# Mutations in a minibinder against dehydrogenase/reductase SDR family member 6

Target sequence: MGRLDGKVIILTAAAQGIGQAAALAFAREGAKVIATDINESKLQELEKYPGIQTRVLDVTKKKQIDQFANEVERVDVLFNVAGVCLDSPGWRAVE

Starting binder, 63 residues: MNLDEKYILYIDKDPPIGYNPPPEKLKGPYYEIELYVDKDVSEEDIDIIIDLVIKIVKKILNQ

The site on the target, dehydrogenase/reductase SDR family member 6, comprised an extended segment from Asp76 to Cys85 and a neighbouring helical face bearing Ile18 and Phe26. The binder's second strand paired with the segment through backbone hydrogen bonds, while its helix lay across the helical face. All structures and outcomes came from computational prediction, and nothing was measured in a laboratory.

Each trial mutated the current lead, the best binder up to that point. Target residues are labelled as such below, and all others belong to the binder.

## Trial 1

The starting binder received p.Met1Ser, p.Pro15Asp, p.Tyr36Leu and p.Ile46Val. Met1 had touched target Ala69 and Val75, and Tyr36 had paired with target Leu78; the other two had no lasting contact. This set improved predicted affinity and became the current lead.

Ser1 hydrogen-bonded to the backbone of target Val75 and touched target Arg74, while Leu36 kept the pairing. The new hydrogen bond may have helped, although no mutation was tested alone.

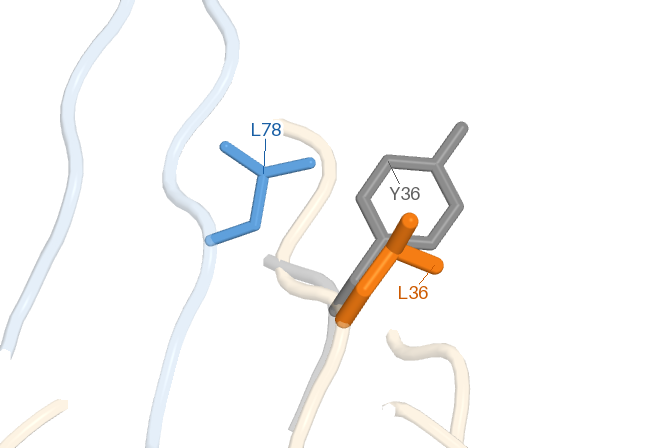
p.Tyr36Leu beside target Leu78, with the old side chain gray, the new one orange and the target blue. The close-ups each come from a single predicted structure, whose polar contacts are dashed; the text counts only contacts that most of the models share.

## Trial 2

This trial combined p.Pro29Asp, p.Val37Trp and p.Ile56Trp. Pro29 had rested on target Leu86, Val37 on target Val77, and Ile56 on target Ala21, Ala22 and Ala25. The mutations left the binder's modelled hold far looser than the current lead's.

The binder docked differently, with Trp37 against target Ile18 and Val81 to Gly83, and Trp56 out of contact. The tryptophans were probably too bulky for the original fit.

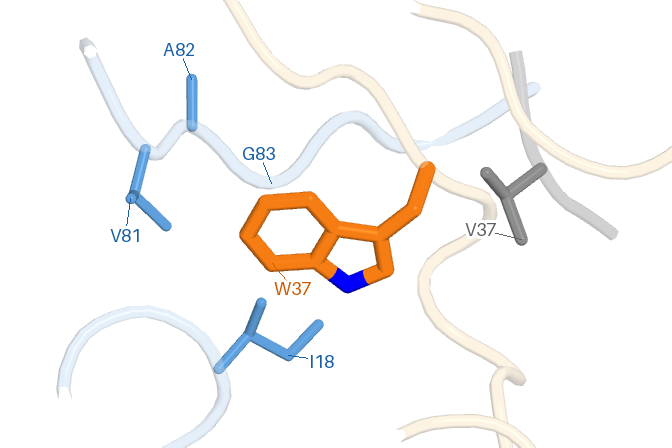
p.Val37Trp with target Ile18, Val81, Ala82 and Gly83, the old binder laid onto the new pose.

## Trial 3

The mutations p.Asn2Ser and p.Asp51Glu replaced residues without steady target contacts. Computed binding was essentially unaltered, and neither was kept.

The longer Glu51 reached target Arg3 and formed a salt bridge. Such pairs often gain little over contact with water, which may explain the result.

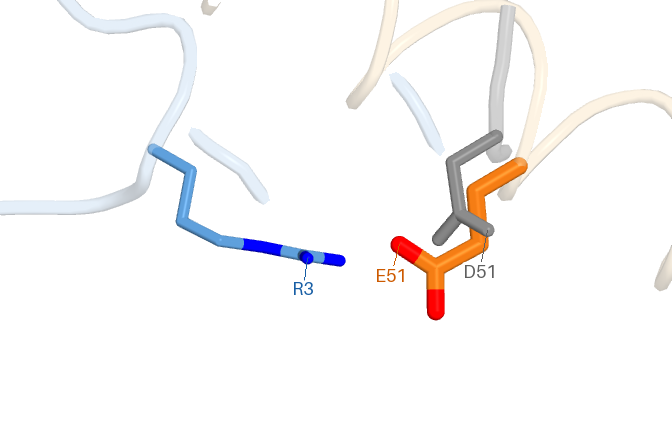
p.Asp51Glu beside target Arg3.

## Trial 4

Next came p.Ser1Pro, p.Leu36Tyr and p.Asp40Asn. Ser1 had hydrogen-bonded to target Val75, Leu36 had paired with target Leu78, and Asp40 had no regular partner. Seemingly, the variant's predicted affinity was lower than the current lead's.

Pro1 still touched target Val75 but made no hydrogen bond, Tyr36 kept the pairing, and Ile33 lost target Val81. The result fitted a benefit from Ser1, Leu36 or both.

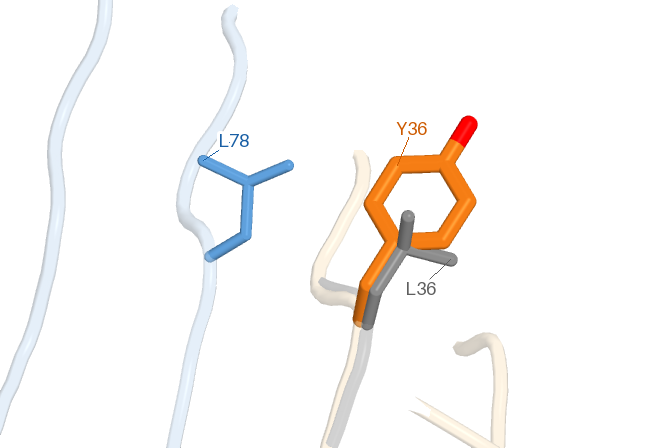
p.Leu36Tyr beside target Leu78.

## Trial 5

This variant carried p.Pro29Asp, p.Tyr30Leu, p.Glu32His and p.Val37Asn. Pro29 and Val37 had touched target Leu86 and Val77, respectively; Tyr30 had paired with target Cys85, and Glu32 with target Ala82 and Gly83. The combination greatly weakened predicted affinity.

The strand slipped out of register: His32 paired with target Asn80 and Asn37 with target Asp76, while Asp29 and Leu30 lost contact. Placing a polar residue at the formerly hydrophobic position 37 may have encouraged the slip.

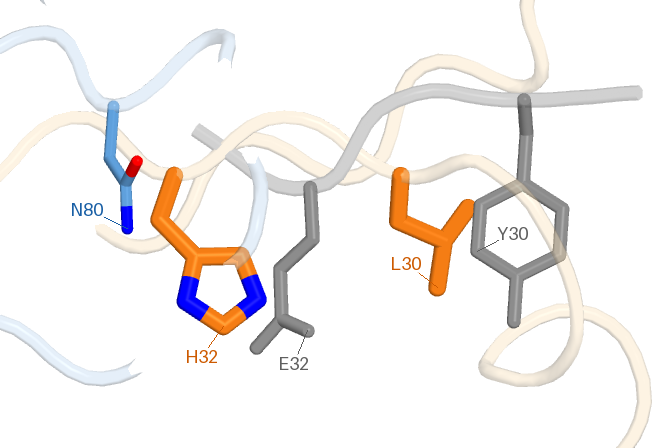
p.Glu32His and p.Tyr30Leu with target Asn80, the old binder laid onto the new pose.

## Trial 6

Here p.Glu32Pro, p.Leu36Lys and p.Ile60Val were combined. Glu32 had paired with target Ala82 and Gly83, Leu36 with target Leu78, and Ile60 had touched target Ile18. They left the predicted hold on the target much looser.

Lys36 and Val60 kept their partners, but Pro32 lost contact, the binder shifted, and Tyr30 no longer paired with target Cys85. Proline lacks a backbone amide hydrogen, so it probably unzipped this end of the strand.

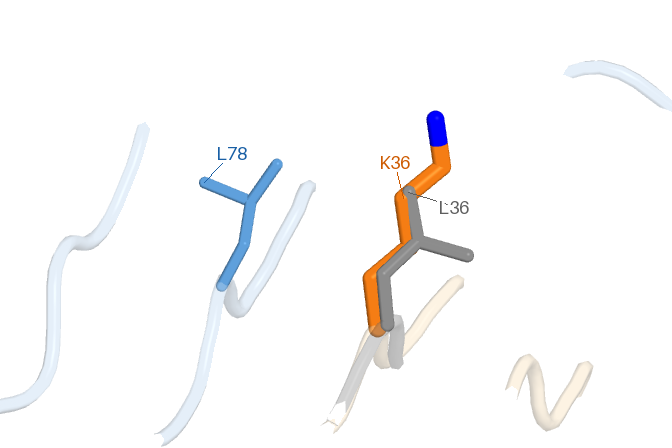
p.Leu36Lys with target Leu78, the old binder laid onto the new pose.

## Trial 7

The mutations were p.Leu3Val, p.Tyr31Leu and p.Leu35Gln. Leu3 had lain against target Val75 and Leu78, Tyr31 against target Ile18 and Val84, and Leu35 against target Phe79. Far weaker binding was computed for this variant.

The binder could not be placed reliably, so its new contacts were unknown. Shrinking two side chains and setting a polar glutamine against an aromatic ring plausibly removed too much hydrophobic packing.

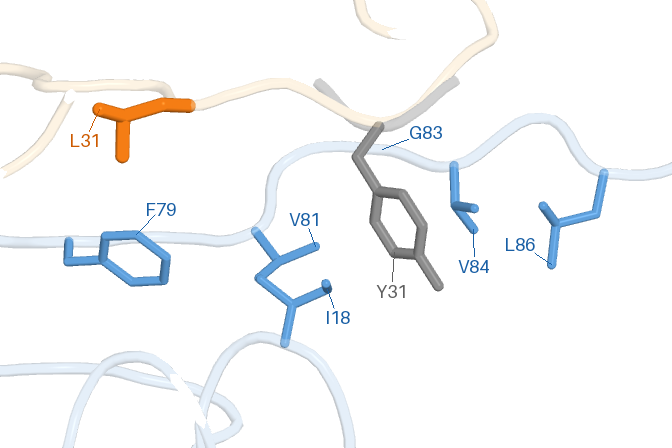
p.Tyr31Leu laid onto the earlier pose, with target residues including Ile18, Phe79 and Val84.

## Trial 8

This trial joined p.Asp38Tyr and p.Val53Ser. Asp38 had paired with target Asp76 despite their like charges, and Val53 had touched target Phe26 and Phe79. The variant's modelled affinity appeared far lower than the current lead's.

The binder adopted another orientation, with Tyr38 on target Val84, at the opposite end of the segment. Ser53 touched only target Phe79. Either the added ring or the small polar serine could have been responsible.

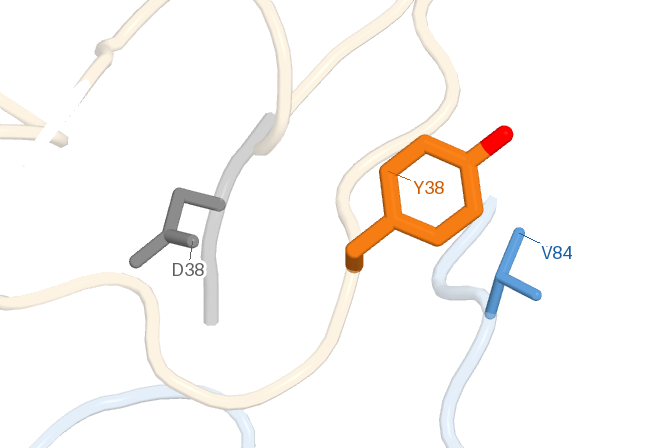
p.Asp38Tyr with target Val84, the old binder laid onto the new pose.

## Trial 9

The pair p.Val41Met and p.Val57Ala replaced valines that had touched target Asp76 and Ile18, respectively. It improved predicted affinity, and the variant became the current lead.

Met41 reached target Lys7 as well as Asp76. Ala57 only grazed target Ile18, which Ile33 now contacted. Methionine's reach may have helped, or alanine may have let the strand settle closer.

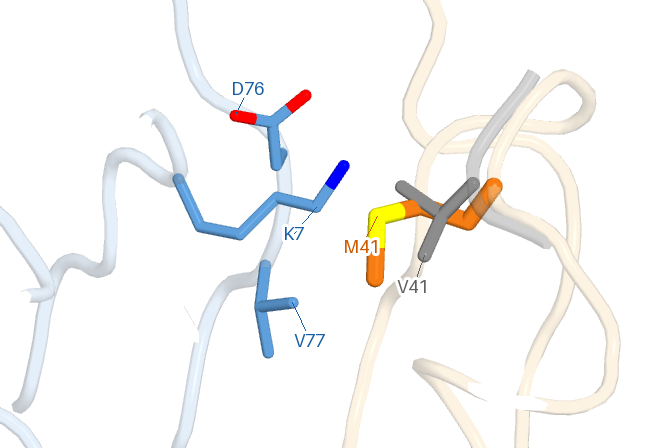
p.Val41Met among target Lys7, Asp76 and Val77.

## Trial 10

Here p.Asp51Glu accompanied p.Val53Thr. Asp51 had no steady partner, while Val53 had touched target Phe26 and Phe79. The pair left the predicted hold about as it was and was not retained.

Glu51 again bridged to target Arg3 without evident benefit. Thr53 kept only target Phe79, but its branched, valine-like shape probably made the hydroxyl tolerable.

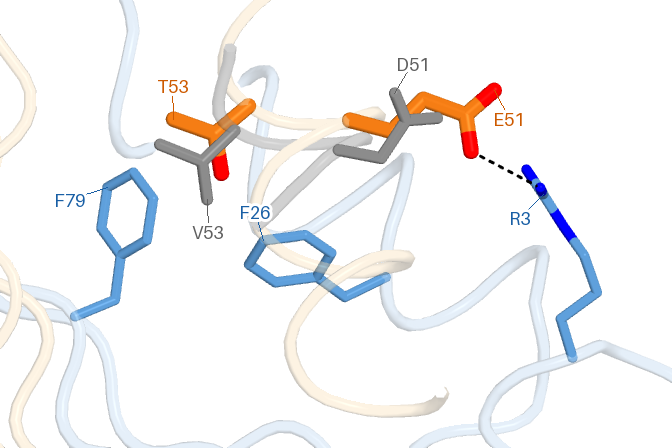
p.Val53Thr and p.Asp51Glu with target Arg3, Phe26 and Phe79.

## Trial 11

The variant carried p.Leu36Ile and p.Val53Asn, at residues that had contacted target Leu78 and target Phe26 and Phe79, respectively. Computed binding was far weaker.

Ile36 kept its pairing and Asn53 touched target Phe79, just as threonine had, so the contacts did not explain the drop. Asparagine's more polar amide may have been costly to bury, though an effect of Ile36 was not excluded.

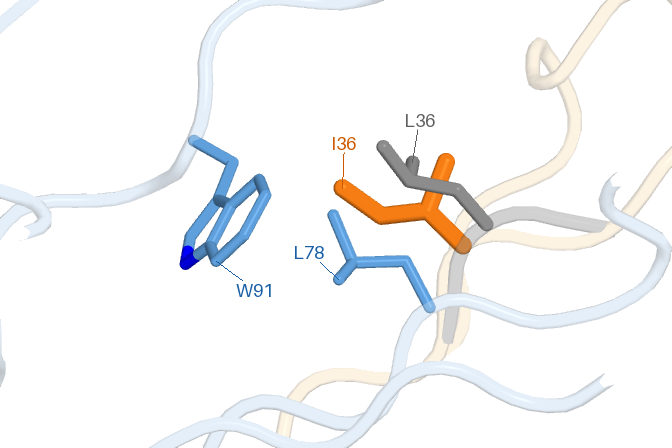
p.Leu36Ile with target Leu78 and Trp91.

## Trial 12

This trial combined p.Leu36Val and p.Asp45Ala. Leu36 had paired and packed with target Leu78, and Asp45 had formed a salt bridge with target Lys7. Predicted affinity seemed about the same, so the current lead stayed.

Val36 kept the backbone bond without the packing, and Ala45 merely brushed target Leu4 and Lys7. Neither that packing nor the salt bridge appeared essential.

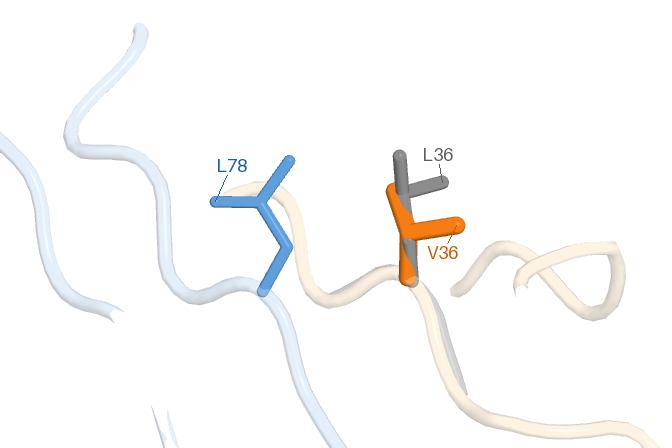
p.Leu36Val beside target Leu78.

## Trial 13

The mutations were p.Asn2Ser, p.Val53Thr and p.Lys59Glu. Of the old residues, only Val53 had steady contacts, with target Phe26 and Phe79. The set left predicted affinity roughly unchanged and was not carried forward.

Thr53 touched target Phe79, while Ser2 and Glu59 stayed off the interface. Threonine again looked like an acceptable substitute for valine.

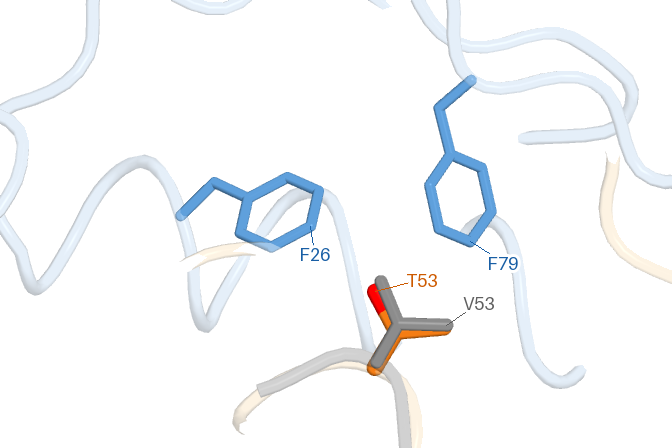
p.Val53Thr beside target Phe26 and Phe79.

## Trial 14

Here p.Ser1Met and p.Ala57Val restored starting residues, alongside p.Asp4Glu. Ser1 had hydrogen-bonded to target Val75, Ala57 had grazed target Ile18, and Asp4 had no steady partner. The changes left the modelled hold far looser.

Met1 lost the hydrogen bond, and Glu4 made no lasting contact. Val57 pressed on target Ile18, while Ile33 lost that contact. This supported a role for Ser1, Ala57 or both, without separating them.

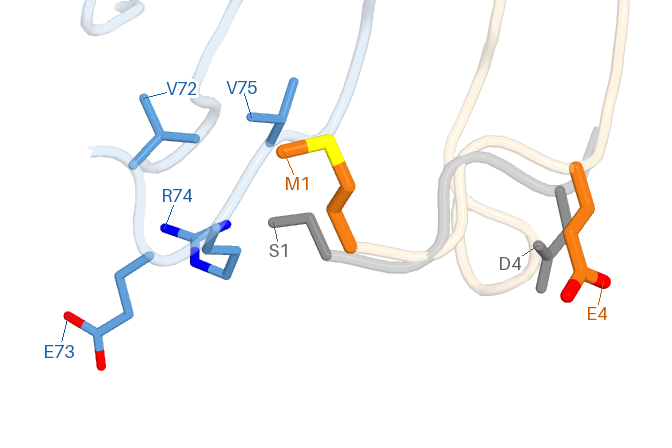
p.Ser1Met and p.Asp4Glu with target Val72, Glu73, Arg74 and Val75.

## Trial 15

This variant combined p.Asp12Pro, p.Ile17Asp and p.Val53Thr. Asp12 and Ile17 had lain off the interface, and Val53 against target Phe26 and Phe79. Tighter binding was computed, and the variant became the current lead.

Thr53 touched target Phe79, and Pro12 and Asp17 had no steady partners, so contacts did not explain the gain. Since earlier Thr53 variants had been neutral, the other mutations may have acted through the binder's own fold.

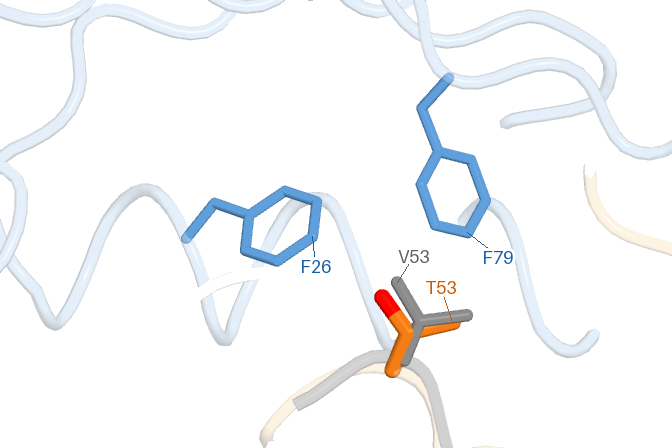
p.Val53Thr with target Phe26 and Phe79.

## Trial 16

The mutations were p.Glu34Arg and p.Leu52Phe. Glu34 had both paired with target Asn80 and made a further hydrogen bond to it; Leu52 had touched target Phe26. Expected affinity was apparently far lower than the current lead's.

Arg34 kept only the backbone pairing, and Phe52 lay against target Arg3 and Glu29 instead. Lys55 approached the like-charged target Arg3, and Ser1 lost target Val75. Lost hydrogen bonds and an oversized ring could both have contributed.

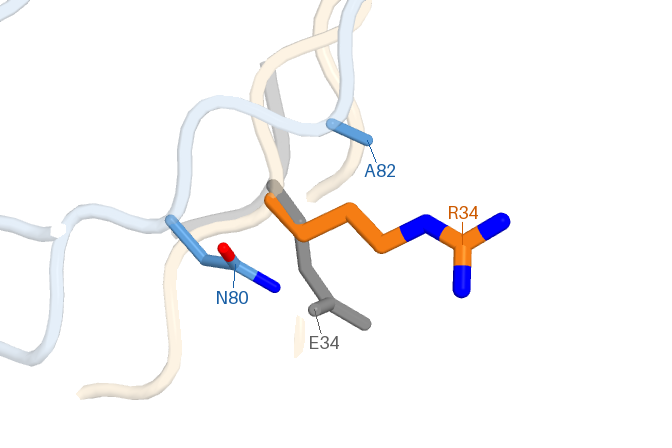
p.Glu34Arg with target Asn80 and Ala82.

## Trial 17

This trial introduced p.Gly28Ser, p.Ile49Asn and p.Leu52Arg. Gly28 had skimmed target Cys85 and Asp87; Ile49 had packed against target Leu4, Phe26 and Val77, and Leu52 against target Phe26. The set sharply weakened predicted affinity.

No dependable binding arrangement emerged. Polar and charged side chains probably could not replace the hydrophobic cover over target Phe26.

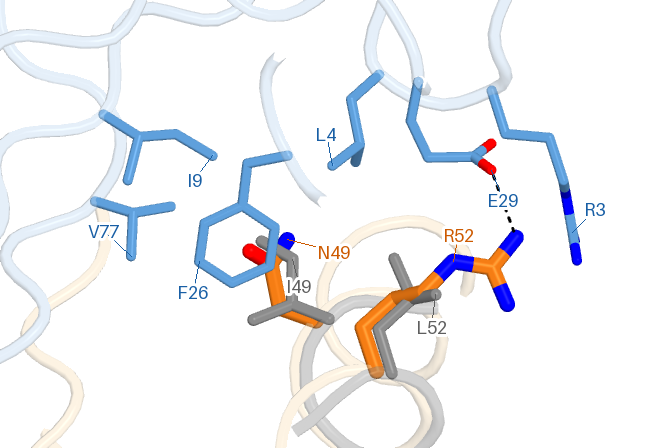
p.Leu52Arg and p.Ile49Asn with target residues including Leu4, Phe26 and Val77.

## Trial 18

The variant carried p.Gly28His, p.Ile33Leu and p.Glu34Gly. Gly28 had skimmed target Cys85 and Asp87, Ile33 had touched target Ile18, Phe79 and Val81, and Glu34 had bonded to target Asn80. The mutations left the predicted hold much looser.

The binder shifted, His28 met target Val84, and Ser1 lost target Val75. Leu33 kept its partners, while Gly34 retained only the backbone bond. Flexible glycine may have destabilized the strand, besides removing a side-chain hydrogen bond.

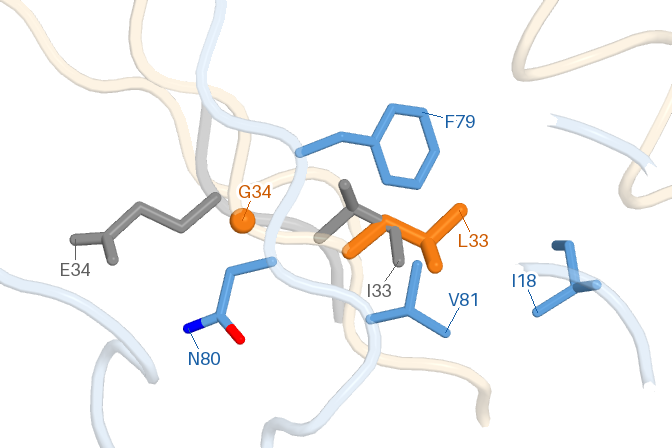
p.Ile33Leu and p.Glu34Gly with target Ile18, Phe79, Asn80 and Val81.

## The resulting design

The best design came from trial 15 and was predicted to bind far better than the start. It carried p.Met1Ser, p.Asp12Pro, p.Pro15Asp, p.Ile17Asp, p.Tyr36Leu, p.Val41Met, p.Ile46Val, p.Val53Thr and p.Val57Ala.

Final sequence: SNLDEKYILYIPKDDPDGYNPPPEKLKGPYYEIELLVDKDMSEEDVDIIIDLTIKIAKKILNQ

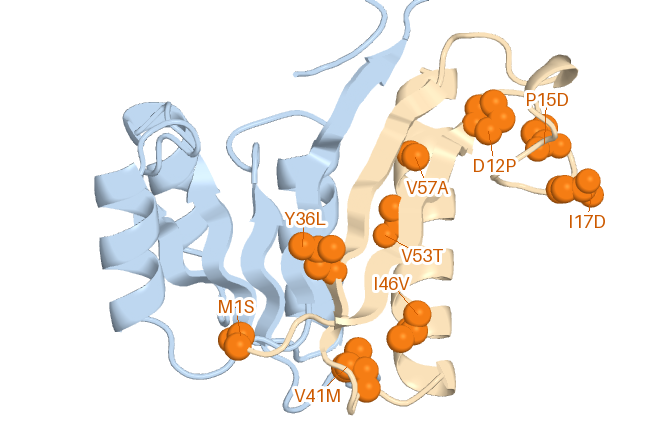
The final complex, with the target pale blue, the binder pale orange and side chains that differ from the start as orange spheres.

## What the predictions favored

The predictions favored a binder strand, residues 30 to 38, paired in register with target Cys85 to Asp76. Tyr31, Ile33, Leu35 and Val37 supplied hydrophobic packing, and Glu34 added a hydrogen bond to target Asn80. On the helix, aliphatic Ile49, Leu52, Ile56 and Ile60 covered the target face from Phe26 to Ile18, and position 53 accepted valine or threonine. Better designs also had a hydrogen-bonding serine at 1, leucine or valine at 36, a long methionine at 41 and a small alanine at 57. Salt bridges to target Arg3 and Lys7 seemed to matter little.

Because mutations always came in groups, individual liabilities remained inferences. The predictions argued against proline or glycine in the pairing strand, bulky aromatics at 37, 38, 52 or 56, serine or asparagine at 53, and polar replacements at 35, 37, 49 or 52.